The binder covers a surface on the Ku domain of the non-homologous end joining protein Ku from Actinosynnema mirum, where a helix and neighboring strands present hydrophobic side chains alongside a few polar and charged ones.

Target sequence: TVGLVSFPVRLTPVRQERGVRLHQVHRVDGGRVRHRRVCELCGEELEAADLARGHDSGAGVVLVEDEELAGLRALPSRAVEVVQFSPAGQVDPVLLGRAYYLEPEEPGTGSYSVLREVLERGGLVGIARVPLRGREVVAVVRPRGGVLVLQVLVWAEEVREPDFVV

The starting design, a 79-residue minibinder, meets this surface with two helices and the loop between them.

Starting sequence: SKEAYRKLVEEHLTLLRVLREAHAEYTDPGLKRYVRNMVRNISAFVKRVLREAAEAFTGKQIKDALDEAKDILDYVENN

Predicted starting complex, target first:
């Protein structure tokens, strides 16, 4: 069914991949592990510039260049479709998954701005559907720092129950 | 459950009230038009919930909710 508010956006992950980084090292000297790429046909060690993506057509491998993939990855605008509203405090934080900043795209900049303001004033969040990674997900839309943030809801079945008693 | 439907209606009436206030504060006709569109959609949603889950509400609750939604809708349509 049609949502209550709908607008096109660009999604940007909120979390940078920062934290303590651990990597495999050689025990005796701390040297980092290096992986070599070699061609199965000629045996040569390959650099990044030597690589391309291939598709097995059944009659042989067809190379697909990055420029061809970029054209094929021209995706339509992603519409965020808010289908209902809820008080901000009623969403269990354990159900909140990956977060994205929402950047408005025309012609939806007005709807975006009004929505952000009224959610903030009302202490509400929007429950929305949005296409991500080839499927439609349910997410929470909330105001934060002058913008809207979308946070994917995980299914209750995906939440691990504690294996211990306190 | 009946309490869940009652909460759902109240939450959306709260949003309608906030939208009415925003409409009154905006001077930009474009922003007023966006608010009006939202009020139409949310009012229709409230009406649908009250109709589809009528047994969760008293007659007074239904009347009061419909009256408030109509008053807010009339306000944004006429201002």

All structures and binding outcomes here are computed predictions, not measurements. Each trial mutates the best design so far and is compared with it.

## Trial 1

Q: Is Y34T predicted to be harmful or helpful?

A: Helpful, apparently. In the binder's second helix, Tyr34 rests against the target's Gly110 and Ser111. Threonine keeps Ser111 and reaches Val114, although the binder's Met38 loses Ser111 and Leu115. A compact side chain may fit better this close to the target helix. Y34T is carried forward.

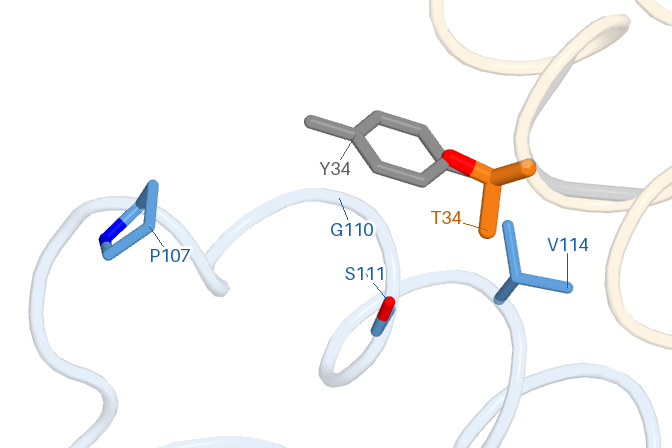
Y34T, with the old side chain in gray, the new one in orange, and target residues Pro107, Gly110, Ser111 and Val114 in blue. Throughout, dashed lines are the polar contacts of just the one model drawn; only those that persist from model to model count as bonds in the text.

## Trial 2

Q: How's predicted binding affected by A22Y?

A: Very negatively. Ala22, in the binder's first helix, only grazes the target's Val118 and Arg121. The variant cannot be placed reliably on the target, so its contacts are unknown, but a rigid aromatic ring may be too bulky here. Alanine stays.

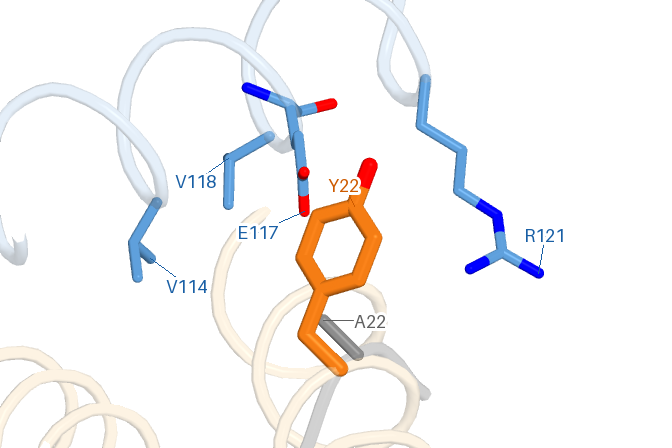
A22Y beside target residues Val114, Glu117, Val118 and Arg121.

## Trial 3

Q: Classify the effect of E11Y+Y26L on modelled affinity: enhancing, neutral, or detrimental?

A: Detrimental. In the binder's first helix, Tyr11 keeps glutamate's contact with the target's Pro87 and adds packing and a hydrogen bond with Gln90. In the binder's loop, Tyr26 lies against the target's Val114 and Glu117 and hydrogen-bonds to the latter, whereas leucine makes no lasting contact. The loss may outweigh the gain, though this trial cannot separate them. Neither mutation is kept.

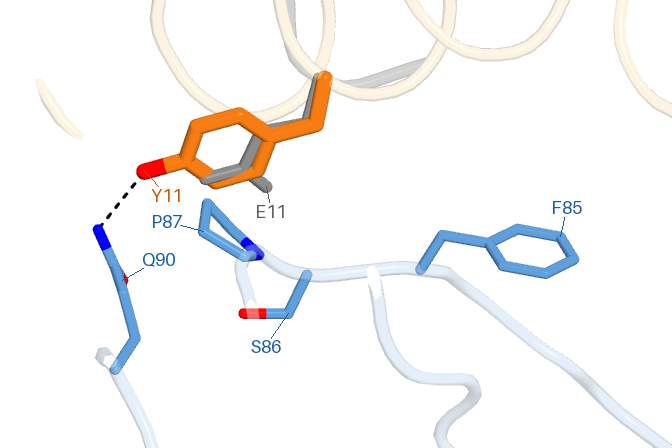
E11Y near target residues Pro87 and Gln90.

## Trial 4

Q: Is E11Q expected to be harmful or helpful?

A: Neither, apparently. Glutamine at binder position 11 sits against the target's Pro87 just as glutamate does, suggesting that this contact does not depend on a negative charge. Glutamate is retained.

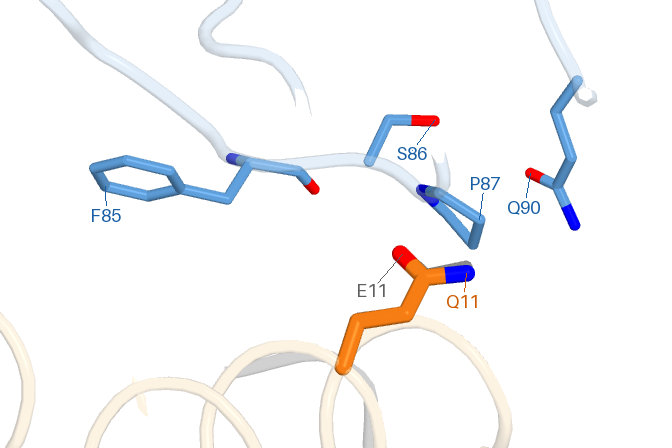
E11Q with target residues Phe85, Ser86, Pro87 and Gln90.

## Trial 5

Q: How's computed binding affected by H12L?

A: Negatively, by a wide margin. His12, in the binder's first helix, presses against the target's Phe85 and hydrogen-bonds to its backbone. Leucine cannot form that bond and only brushes Phe85. The binder's Glu11 gains contacts while its Tyr26 and Ile42 lose some. The target strand probably needs a polar partner for its backbone, and histidine stays.

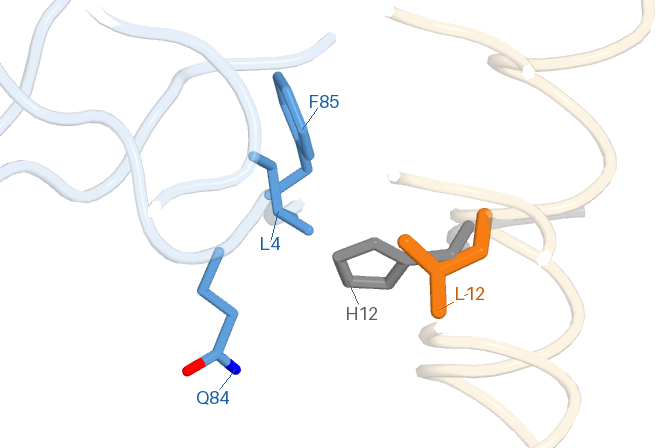
H12L beside target residues Leu4, Gln84 and Phe85.

## Trial 6

Q: Classify the effect of Y26F on predicted affinity: enhancing, neutral, or detrimental?

A: Detrimental. Phenylalanine in the binder's loop preserves the packing against the target's Val114 and Glu117, but lacks the hydroxyl that hydrogen-bonds to Glu117. Since the side chains are otherwise identical, that bond appears to contribute in this design. The mutation is dropped.

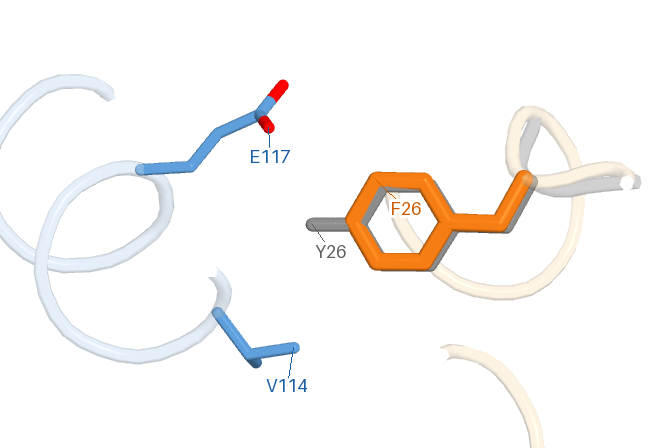
Y26F with target residues Val114 and Glu117.

## Trial 7

Q: Is V35W harmful or helpful to modelled binding?

A: Very harmful, apparently. Val35, in the binder's second helix, meets the target's Val114, and tryptophan extends to Val118 too. Despite new contacts from the binder's Ala22 and Ile42, its Val18 loses Val118, and its Tyr26 stops packing against Val114 and Glu117. The large ring seems to crowd out its neighbors, so valine remains.

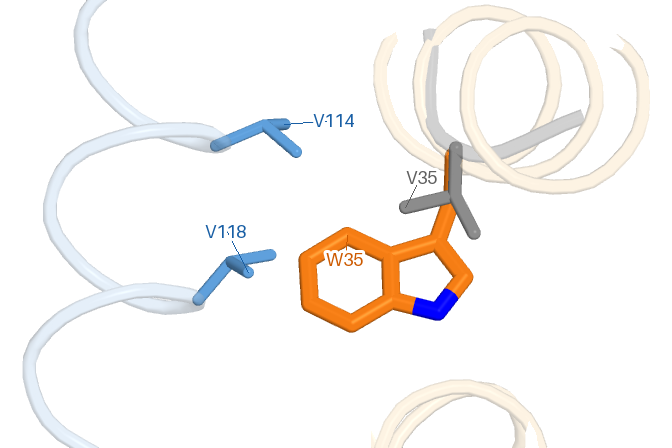
V35W beside target residues Val114 and Val118.

## Trial 8

Q: How's predicted binding affected by Y26H+N41I?

A: Very negatively. The pair replaces two hydrogen-bonding binder residues: Tyr26 in the loop, which bonds to the target's Glu117, and Asn41 in the second helix, which touches the target's Leu4 and bonds to its backbone. Histidine is shorter than tyrosine, and isoleucine's side chain cannot hydrogen-bond. No dependable model of the complex emerges, and neither mutation can be blamed alone. Both are discarded.

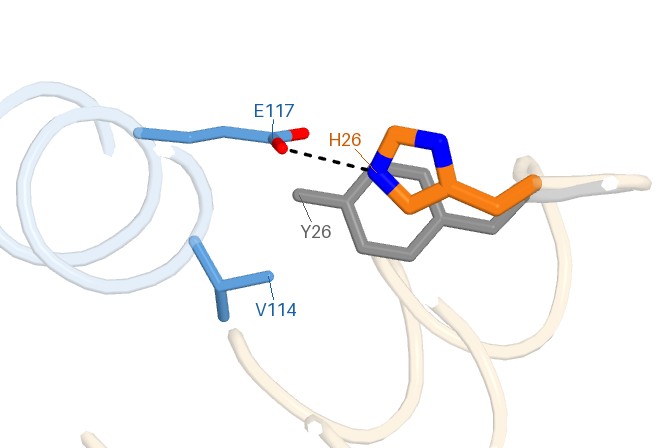
Y26H near target residues Val114 and Glu117.

## Trial 9

Q: Classify the effect of G30D on computed affinity: enhancing, neutral, or detrimental?

A: Neutral. Neither glycine nor aspartate at this position in the binder's second helix touches the target consistently, which probably explains the tolerance. The binder's Ile42 picks up the target's Phe85 without evident benefit. The mutation is not kept.

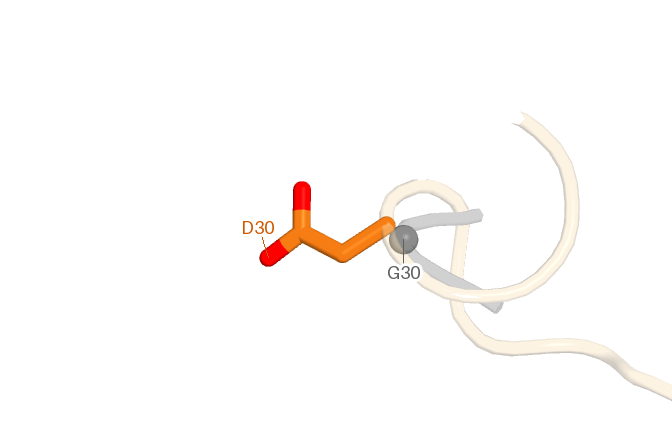
G30D, with no target residue close enough to be drawn.

## Trial 10

Q: Is Y26I predicted to be harmful or helpful?

A: Very harmful, apparently. Isoleucine gives up the loop tyrosine's hold on the target's Val114 and Glu117, and the binder's Leu15 also loses the target's Val118. As with leucine, hydrophobicity alone seems a poor substitute for a long, flat side chain with a polar tip. Tyrosine stays.

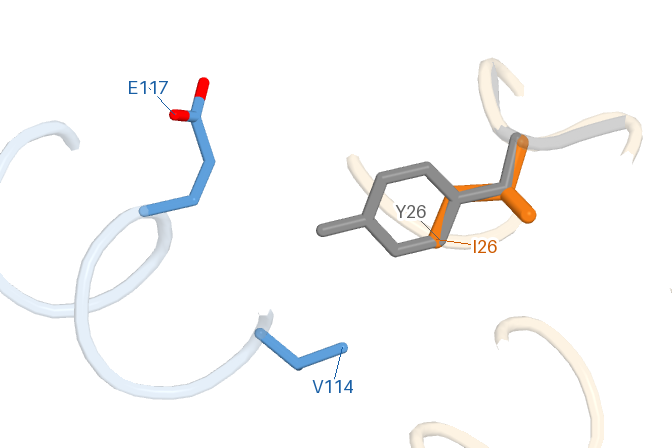
Y26I beside target residues Val114 and Glu117.

## Trial 11

Q: How's modelled binding affected by M38E?

A: Negatively, and strongly so. Met38, in the binder's second helix, spans the target's Val5 and Val114. Glutamate keeps only Val5, and the binder's Asn41 and Ile42 no longer pack against the target's Leu4. Placing a charge among these hydrophobic residues is probably costly, because it must shed water without gaining a partner. Methionine is retained.

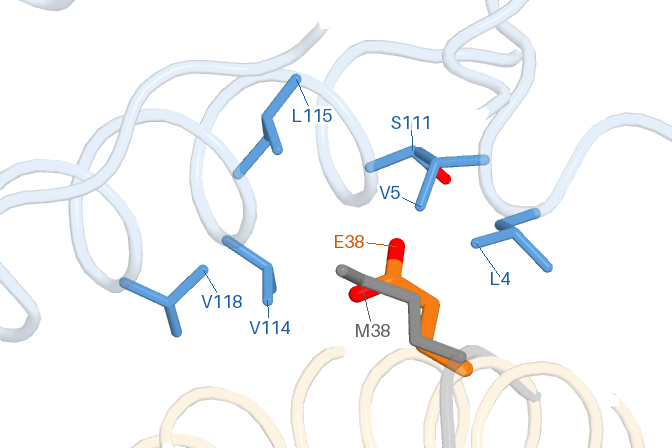
M38E among target residues Leu4, Val5, Val114 and Leu115.

## Trial 12

Q: Classify the effect of T34W on expected affinity: enhancing, neutral, or detrimental?

A: Strongly detrimental. The binder's Thr34 touches the target's Ser111 and Val114, while tryptophan shifts to Gly110 and Ser111, like the starting tyrosine. The binder's Tyr26 and Met38 both lose Val114, and its Ile42 loses Leu4. Bulk here may prop the binder away from the target. Threonine remains.

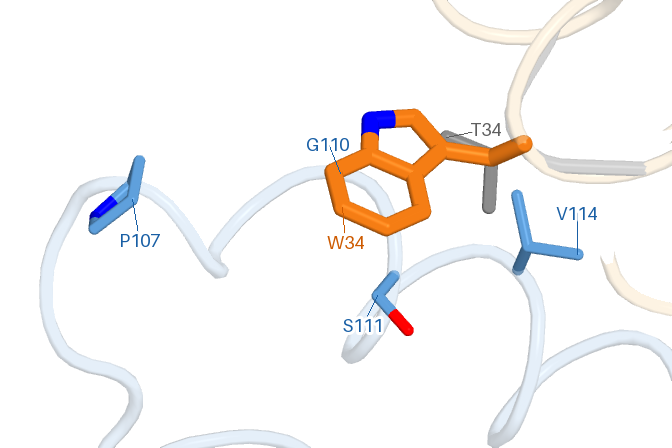
T34W with target residues Pro107, Gly110, Ser111 and Val114.

## Trial 13

Q: Is I42Y harmful or helpful to computed binding?

A: Very harmful, apparently. Ile42, in the binder's second helix, rests on the target's Leu4; tyrosine instead reaches Val2, Val5 and Phe85. Meanwhile, the binder's His12 loses its hydrogen bond to the Phe85 backbone, its Leu15 loses Val118, and its Met38 loses Val114. Accommodating the ring seems to disturb both binder helices. Isoleucine stays.

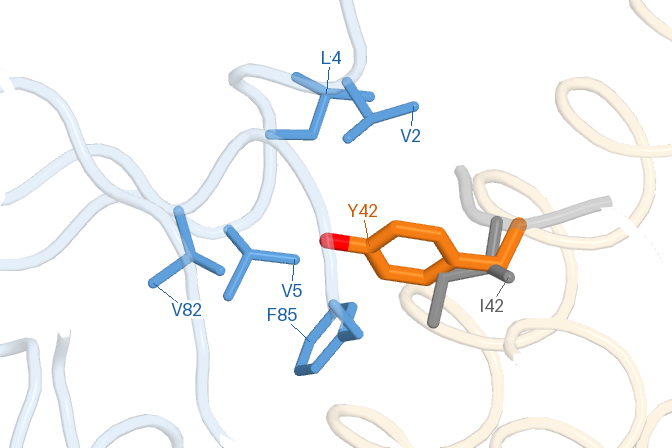
I42Y among target residues Val2, Leu4, Val5 and Phe85.

## Trial 14

Q: How's predicted binding affected by K7V+A22L?

A: Positively, but only slightly. Both sites lie in the binder's first helix. Lys7 has no stable contact, and valine merely skims the target's Gln90. Leu22 turns alanine's glancing contact into packing against the target's Glu117, Val118 and Arg121, though the binder's Tyr26 stops packing against Glu117. Leucine may fill a space too tight for tyrosine, but neither mutation is tested alone. Both are carried forward.

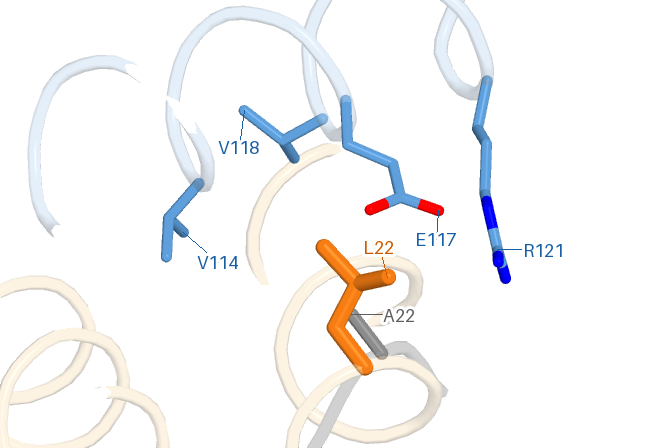
A22L beside target residues Val114, Glu117, Val118 and Arg121.

## Trial 15

Q: Classify the effect of T34S on modelled affinity: enhancing, neutral, or detrimental?

A: Neutral. Where the binder's Thr34 sits against the target's Ser111 and Val114, serine only brushes them and Gly110, while the binder's Met38 regains the target's Leu115. Small size may matter more here than close packing. The best design so far keeps threonine.

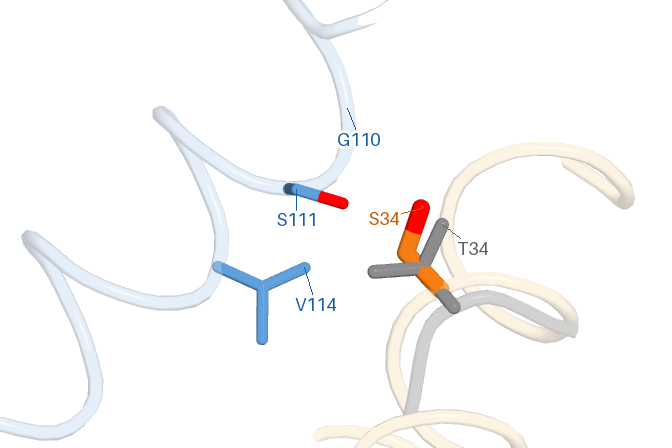
T34S near target residues Gly110, Ser111 and Val114.

## Trial 16

Q: Is L15A expected to be harmful or helpful?

A: Helpful, apparently. Leu15, in the binder's first helix, touches the target's Phe85, Val118 and Leu124; alanine keeps only Phe85. Elsewhere, the binder's Thr14 meets Gly122, its Glu21 forms a salt bridge with Arg121, and its Ile42 reaches Phe85. Its Leu22 loses Val118, but its Glu25 no longer sits near the like-charged Glu117. The smaller side chain may let the helix settle more favorably. L15A is kept.

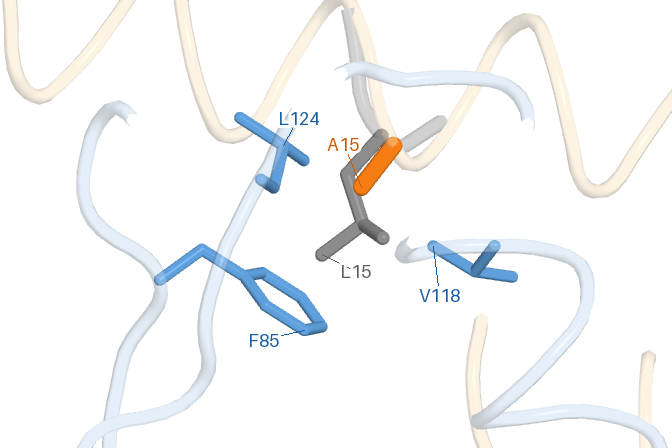
L15A with target residues Phe85, Val118 and Leu124.

## What the predictions favor

The best design overall carries K7V+L15A+A22L+Y34T. It is predicted to bind far better than the starting design, and its interface is modelled with confidence.

Final sequence: SKEAYRVLVEEHLTALRVLRELHAEYTDPGLKRTVRNMVRNISAFVKRVLREAAEAFTGKQIKDALDEAKDILDYVENN

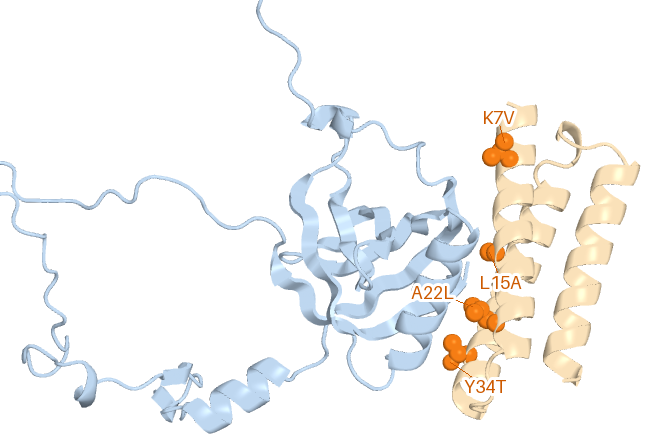
The final complex, with the target in pale blue, the binder in pale orange, and side chains that differ from the start as orange spheres.

The predictions favor a hydrophobic center, with the binder's Val18, Leu19, Val35, Met38, Ile42 and Phe45 covering the target's Leu4, Val5, Phe85, Val114 and Val118. Around it belong polar partners: binder His12 and Asn41 for the backbone of the target's strands, and binder Glu21 and Glu25 for the target's Arg121. Tyrosine is the preferred residue among those tried at binder position 26, although in the final model it retains only its contact with Val114.

Size matters too. The predictions favor alanine over leucine at binder position 15 and threonine or serine at 34, and they accommodate leucine at 22. They disfavor aromatic bulk at 22, 34, 35 and 42, a negative charge at 38, and aliphatic replacements at 12 and 26. On this surface, a side chain that leaves its neighbors' contacts intact is generally expected to serve better than a larger one that gains contacts at their expense.